# Side-chain replacements in a minibinder for a helix-turn-helix regulator

The target is a helix-turn-helix transcriptional regulator from Actinomycetes.

Target sequence: MTNRGGCGDDAGRVPRRSTPTWEEFARELGHNLRRARAAKGLSQQRVANMAGLTGFTYQKYEKGESRPGQPANPQLRSLVALSQVLDVPLVELLPSTFPDATGGR

Starting binder: SSVEEILEELKKFMSEEEVENIAKDVEELMEFVEKYIKEGATLEEILKMVEQLKDFLEDEYKNHPNFPEIKERLERLIEELEKLAREIYERYNQ

Structure prediction before any mutation:
């Protein structure tokens, strides 16, 4: 068995994944939205109405999708409105780890 | 249209505000459907969007006292939206 074990001696140095994909980021944002809404006892439709969105669009934000296979990218105004409706600072709605959005031009 | 007829039937079981919210969701769905077809979305992707609306509406109203009657009308509504989405898809992908 090729154990390197010492194996234990190297285990603490295994790199962790440090950069999410945009898909993972959008999904985590959606989870944060859902948790904040559930904490206030509001339906998706009610939050959407208060934020100036349709229920259908808001539901997609909670799923992290804009269309199947494409991650959500809510407009900044929508995120500000949702922060106010949900009474959660925008920095707390955003996931703490950001994807690389610099895709090169 | 059959969509308008189904929305009118829904008024028997839900408030005017609730039906107006559904109508806005339907309108926005169809705008997205047309937009994404023009952007090259597949029919499978488009029909998944229609199913997402179905799932949202059923979850939103699942605890409504008249949900059995609402669910039946929502199923018919989704069938009509699928037909319309297919027609748009065929128009742009001839």

All structures and outcomes here come from comparing computer predictions, and none is measured.

## Step 1: M49D

M49, in binder helix 3, rests against P68 in a target loop. What does aspartate do there?

Result: Computed binding goes down sharply from the starting baseline, and the binder cannot be placed reliably. A short, charged side chain is probably a poor partner for proline's nonpolar ring.

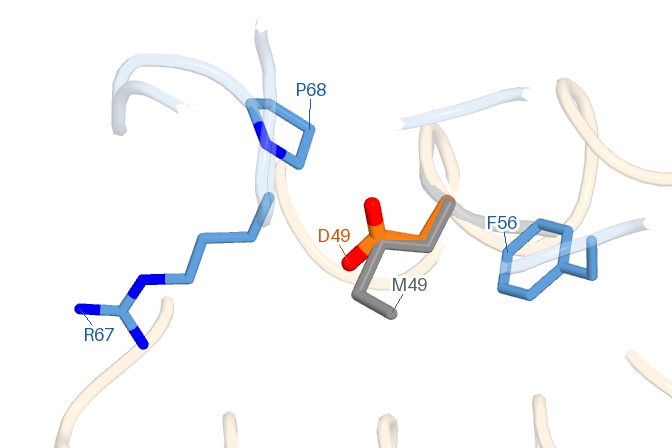
M49D overlaid on the baseline pose near target F56, R67 and P68, with the old side chain gray, the new one orange and target residues blue. These views use one predicted model apiece and draw its polar contacts as dashes; a bond that most other predictions lack is treated as absent in the text.

## Step 2: E28V and L53I

E28, in binder helix 2, hydrogen-bonds to target T54 and T57, while L53 in binder helix 3 touches target F56. How do valine and isoleucine compare?

Result: The pair underperforms in silico. V28 touches target T54 without either hydrogen bond, and I53 still meets target F56. Binder D25 gains a bond to target T54, but binder E39 loses its salt bridge to target R67. Both new residues are beta-branched, which may suit these helices poorly.

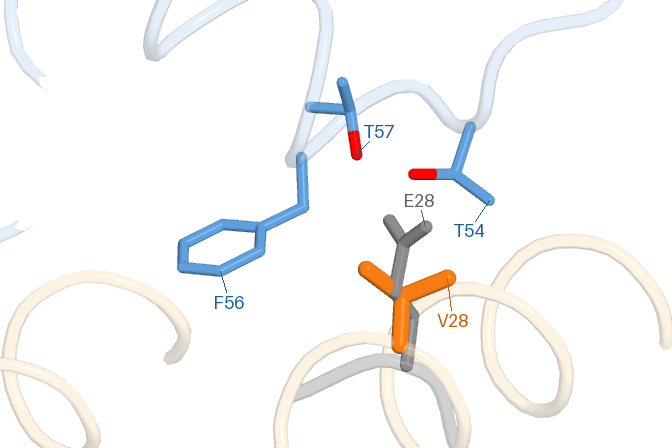
E28V beside target T54, F56 and T57.

## Step 3: L53V and E60L

In binder helix 3, L53 contacts target F56, and E60 hydrogen-bonds to target S43 while lying against target Q45. What follows from valine and leucine?

Result: Predicted binding is reduced. The contacts with target F56 and Q45 persist, but leucine cannot bond to S43. That loss, the shorter reach of valine, or both could be responsible.

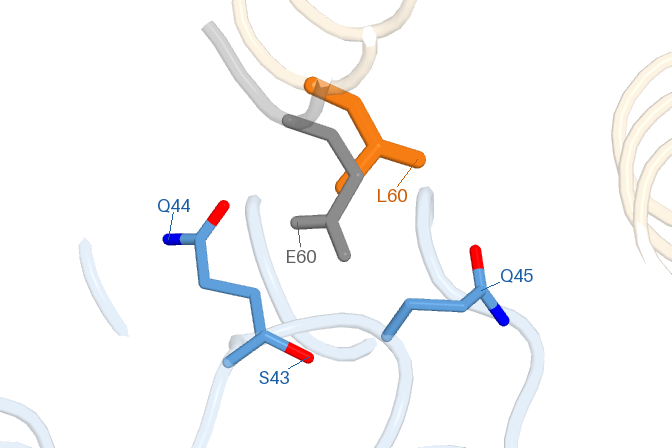
E60L with target S43, Q44 and Q45.

## Step 4: E28W and Y36H

Binder E28 bonds to target T54 and T57, and Y36, further along the same helix, leans on R67 in the target loop. How do tryptophan and histidine fare?

Result: There is a large predicted loss, with no dependable binding arrangement. Tryptophan may crowd the threonines, or histidine may cover the arginine less well.

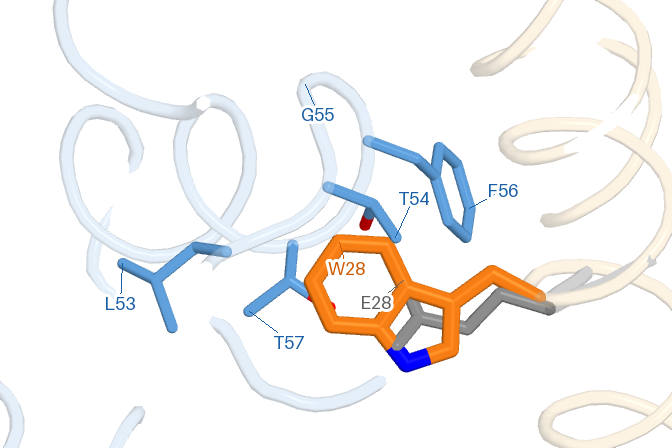
E28W superimposed on the baseline pose near target T54, F56 and T57.

## Step 5: F32D

F32, in binder helix 2, sits against target F56. What happens when aspartate takes the place of its ring?

Result: Predicted binding is essentially unchanged, and the baseline stays. D32 forms a salt bridge with target K60, which plausibly offsets the lost aromatic contact.

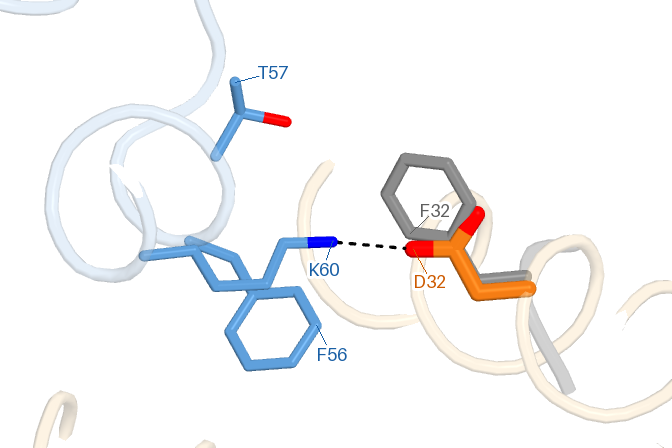
F32D beside target F56, T57 and K60.

## Step 6: K24R and F32R

In binder helix 2, K24 grazes target T54 and F32 meets target F56. What does arginine at both positions do?

Result: The pair is predicted to destabilize the complex severely, leaving its geometry uncertain. R32 would bring a positive charge near target K60, so repulsion is plausible, though K24R may contribute.

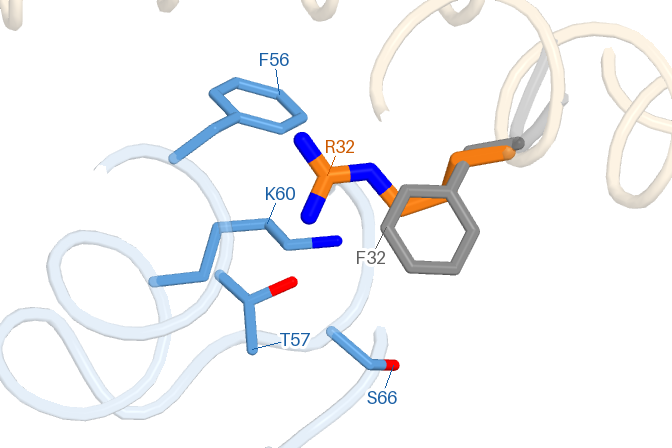
F32R overlaid on the baseline pose near target F56, T57, K60 and S66.

## Step 7: D25L and F56M

D25, in binder helix 2, hydrogen-bonds to the backbone of target G55 and F56. The binder's own F56, in helix 3, covers target Q44, G55 and Q59. How do leucine and methionine compare?

Result: Computed binding goes down steeply, and no trustworthy placement emerges. Leucine's side chain cannot make those backbone bonds and methionine lacks a flat ring, so either might be the cause.

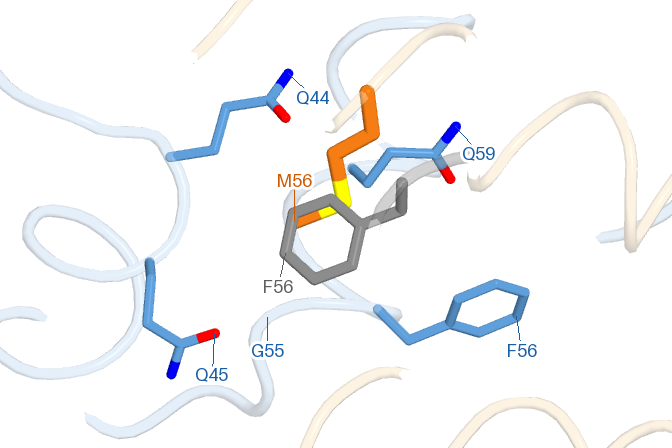
Binder F56M with target Q44, G55 and Q59.

## Step 8: N21G and F56H

N21, in binder helix 2, touches target Q45, while binder F56 lies over target Q44, G55 and Q59. What comes of glycine and histidine?

Result: This variant underperforms the baseline in silico. G21 hardly reaches target Q45, and H56 keeps target G55 and Q59 but loses Q44. Binder Q52 gains contact with target P68. Thinner packing and glycine's tendency to loosen helices are both reasonable explanations.

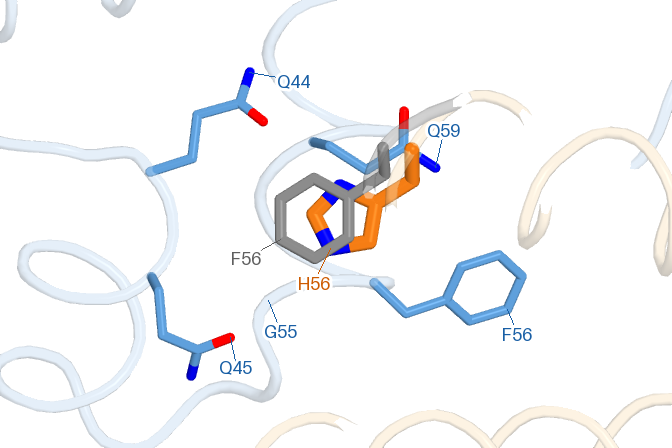
Binder F56H near target Q44, G55 and Q59.

## Step 9: N21Q and E28Y

Binder N21 meets target Q45, and binder E28 bonds to target T54 and T57. What is the effect of glutamine and tyrosine?

Result: Predicted binding is greatly reduced, and the binder's position is unresolved. As in step 4, a large ring at position 28 may fit badly, but N21Q cannot be excluded.

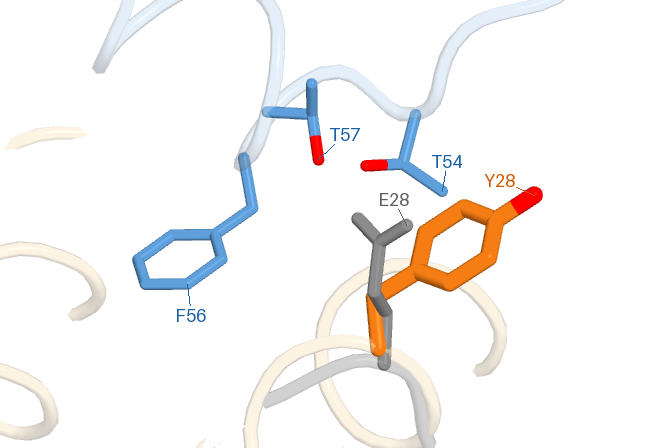
E28Y laid over the baseline pose beside target T54, F56 and T57.

## Step 10: N21E and K48E

Binder N21 contacts target Q45, and K48 in binder helix 3 lies against target P68. How do two glutamates fare?

Result: They bring a large predicted loss, without a reliable model of the complex. Extra negative charge on an already acidic binder may be unfavorable, though no contacts are available to support this.

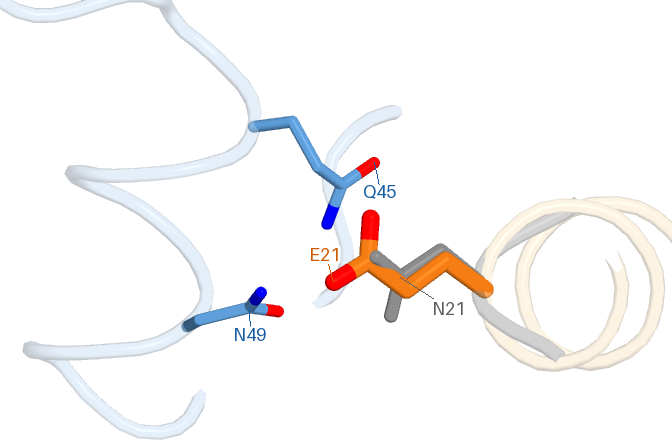
N21E overlaid on the baseline pose near target Q45 and N49.

## Step 11: F32D and E45L

Binder F32 touches target F56, while E45 in binder helix 3 only brushes target P68. What happens when aspartate at 32 is joined by leucine at 45?

Result: The pair outperforms the starting design in silico and becomes the baseline. D32 again pairs with target K60, L45 remains at the fringe of target P68, and binder E39 loses its bridge to target R67. Since F32D alone is neutral, E45L appears to matter, alone or with D32. The contacts do not show why.

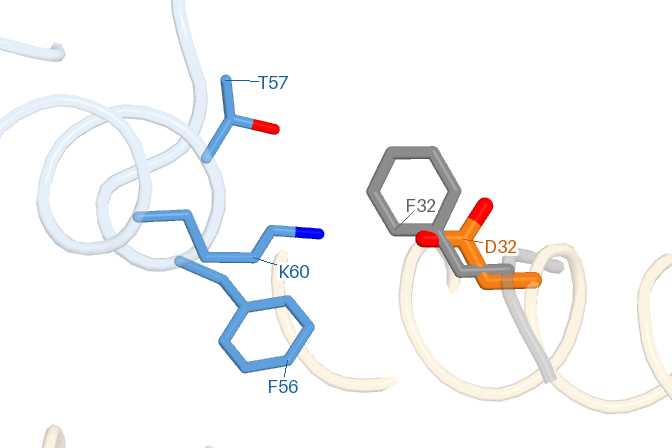
F32D with target F56, T57 and K60.

## Step 12: D25N

Binder D25 bonds to the backbone of target G55 and F56 and rests against the latter residue. What does its amide counterpart do?

Result: Predicted binding is improved, and N25 joins the baseline. It keeps the backbone bonds and adds a hydrogen bond to target Q45. Binder L45 settles against target P68, and binder F56 exchanges contact with target F56 for target Q45. The likely advantage is that an amide can donate hydrogen bonds as well as accept them.

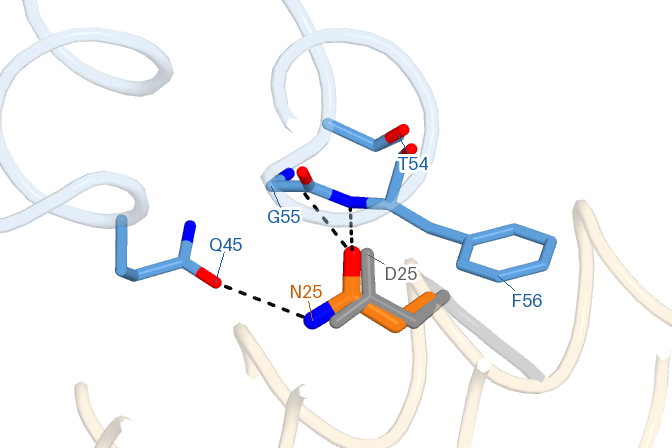
D25N among target Q45, T54, G55 and F56.

## Step 13: N25H

Binder N25 now links target Q45 with the backbone of target G55 and F56. How does histidine compare?

Result: Computed binding goes down markedly, with no credible docked arrangement. Histidine also donates and accepts hydrogen bonds, but its ring probably cannot match asparagine's fit so close to the backbone.

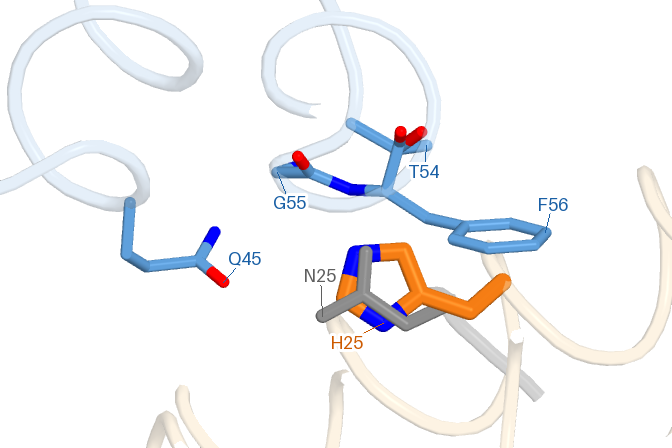
N25H beside target Q45, T54, G55 and F56.

## Step 14: E28M and E60T

In this baseline, binder E28 bonds to target T54 and T57 and forms a salt bridge with target K60. Binder E60 bonds to target S43 and the backbone of target Q45. What do methionine and threonine change?

Result: The predicted loss is large. All those polar links disappear, leaving M28 against target T54 and T60 scarcely reaching target Q45. Binder F56 loses target Q44 and Q45 but regains target F56, and binder Q52 takes over from L45 at target P68. Removing polar links at two sites probably unsettles the interface.

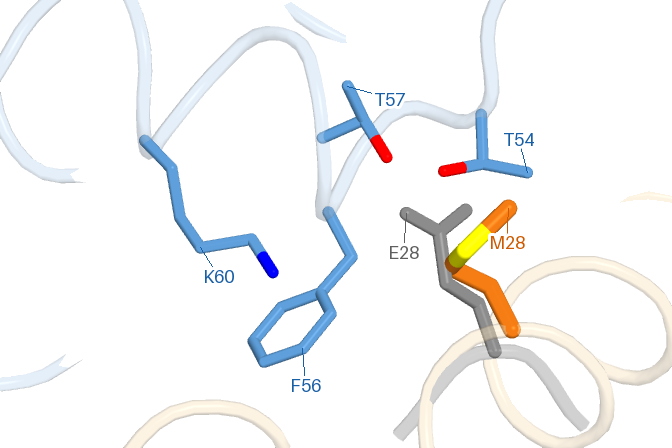
E28M with target T54, F56, T57 and K60.

## Step 15: N21H and E28R

Binder N21 touches target Q45, while binder E28 engages target T54, T57 and K60. What follows from histidine and arginine?

Result: The variant underperforms badly in silico, and its placement is uncertain. Arginine may be too bulky here or be repelled by target K60, while histidine's share is unknown.

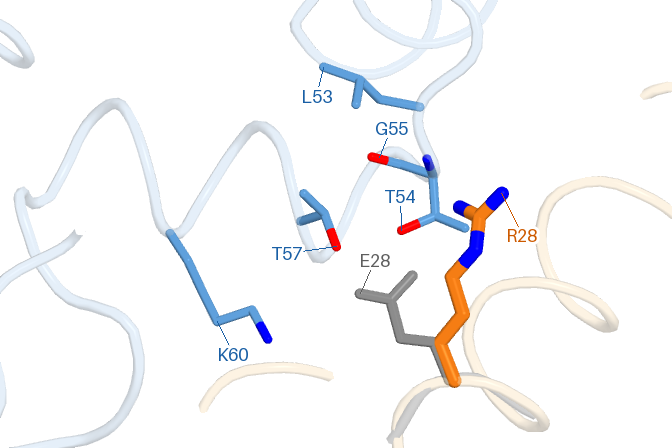
E28R superimposed on the baseline pose near target T54, T57 and K60.

## Step 16: N25H and Q52Y

Binder N25 bonds to target Q45, G55 and F56, and Q52 in binder helix 3 now lies against target F56. How does histidine fare alongside tyrosine?

Result: Predicted binding is strongly reduced, and the complex cannot be modelled with confidence. N25H does this alone in step 13, so little can be learned about tyrosine.

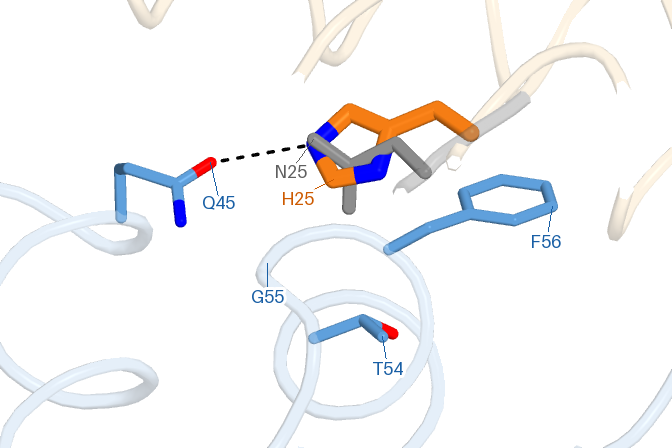
N25H near target Q45, T54, G55 and F56.

## Step 17: N25L and F56Y

Binder N25 bonds to target Q45 and the nearby backbone, while binder F56 covers target Q44, Q45, G55 and Q59. What do leucine and tyrosine do?

Result: Together they are predicted to destabilize the complex greatly, and no reliable pose is found. As in step 7, leucine removes side-chain hydrogen bonding at position 25, a likely cause. Tyrosine's hydroxyl might also be hard to accommodate.

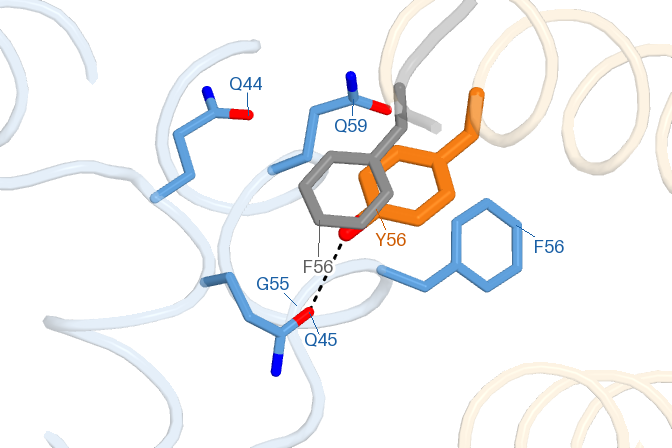
Binder F56Y with target Q44, Q45, G55 and Q59.

## Step 18: E28A and L53M

Binder E28 makes polar links to target T54, T57 and K60, and binder L53 touches target F56. How do alanine and methionine compare?

Result: Computed binding holds about level, and the baseline is kept. A28 and M53 both contact target F56, as binder D32 now does, and binder N25 nestles against target G55. The polar links of E28 thus seem dispensable here, perhaps because the added packing compensates.

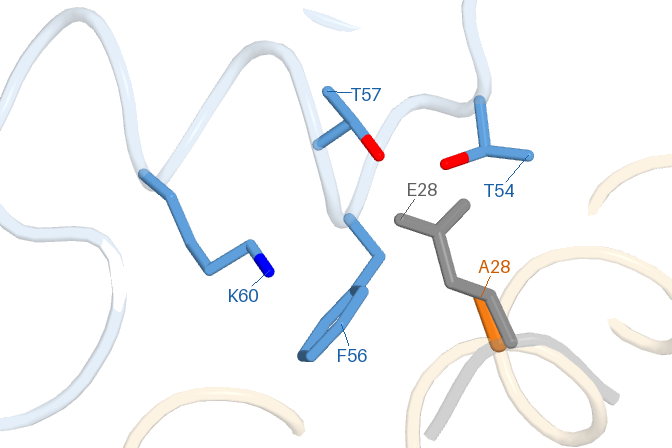
E28A beside target T54, F56, T57 and K60.

## Step 19: M49L and Q52W

Binder M49 rests on target P68, and binder Q52 on target F56. What comes of leucine and tryptophan?

Result: The pair gives a predicted gain and becomes the baseline. L49 contacts target R67 and P68. W52 makes a backbone hydrogen bond to target Q59 and spreads across target K60, K63, E65, R67 and P68, while binder E28 gains contact with target F56. The broad ring probably suits the carbon-rich stretches of these side chains, though neither replacement is tested alone.

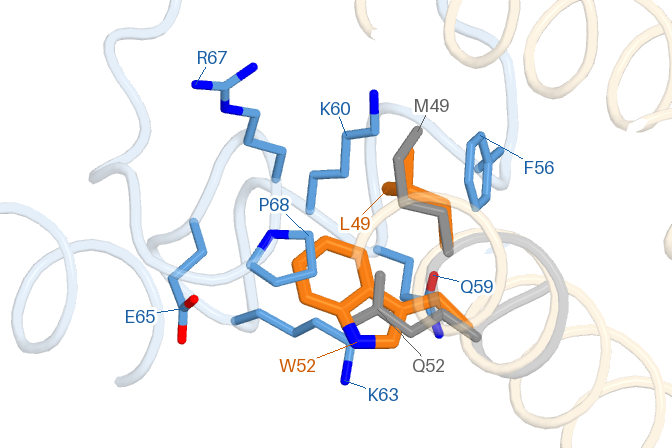
Q52W and M49L with target Q59, K60, K63, E65, R67 and P68.

## The final design

The best design is that of step 19, which carries D25N, F32D, E45L, M49L and Q52W. It far outperforms the start in silico, and its interface is predicted with confidence.

Final binder: SSVEEILEELKKFMSEEEVENIAKNVEELMEDVEKYIKEGATLELILKLVEWLKDFLEDEYKNHPNFPEIKERLERLIEELEKLAREIYERYNQ

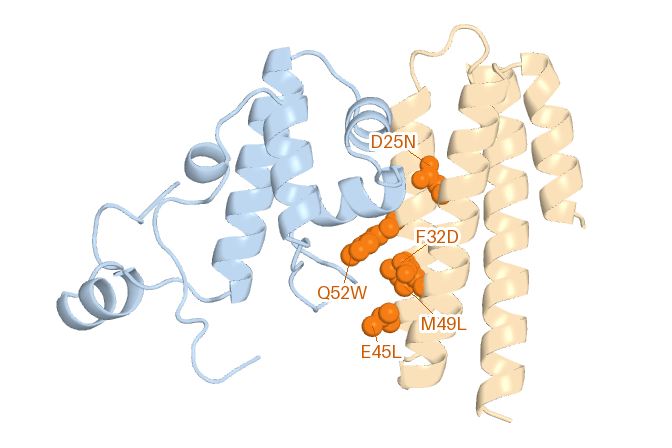
The final complex, with the target pale blue, the binder pale orange and side chains that differ from the start as orange spheres.

## What this target wants from a binder

Along binder helix 2, the predictions favor compact polar groups. Asparagine at 25, bonding to target Q45 and the backbone of G55 and F56, is the only gain from a single replacement. Aspartate at 32 pairs with target K60, although alone it merely matches phenylalanine. Binder N21 meets target Q45, and binder Y36 and E39 engage target R67.

Along binder helix 3, the predictions favor nonpolar cover for the target loop at R67 and P68, with leucines at 45 and 49 and tryptophan at 52. They also favor keeping binder F56 over target Q44, Q45, G55 and Q59, and binder E60 bonded to target S43 and Q45. Binder L53 joins L29 of helix 2 around target F56.

The clearest things to avoid are aspartate at 49 and histidine at 25, each a large predicted loss alone. Paired replacements argue more tentatively against leucine at 25, bulky residues at 28, arginine near target K60, glutamate at 48, beta-branched residues at 53, and changes to binder N21, Y36, F56 or E60.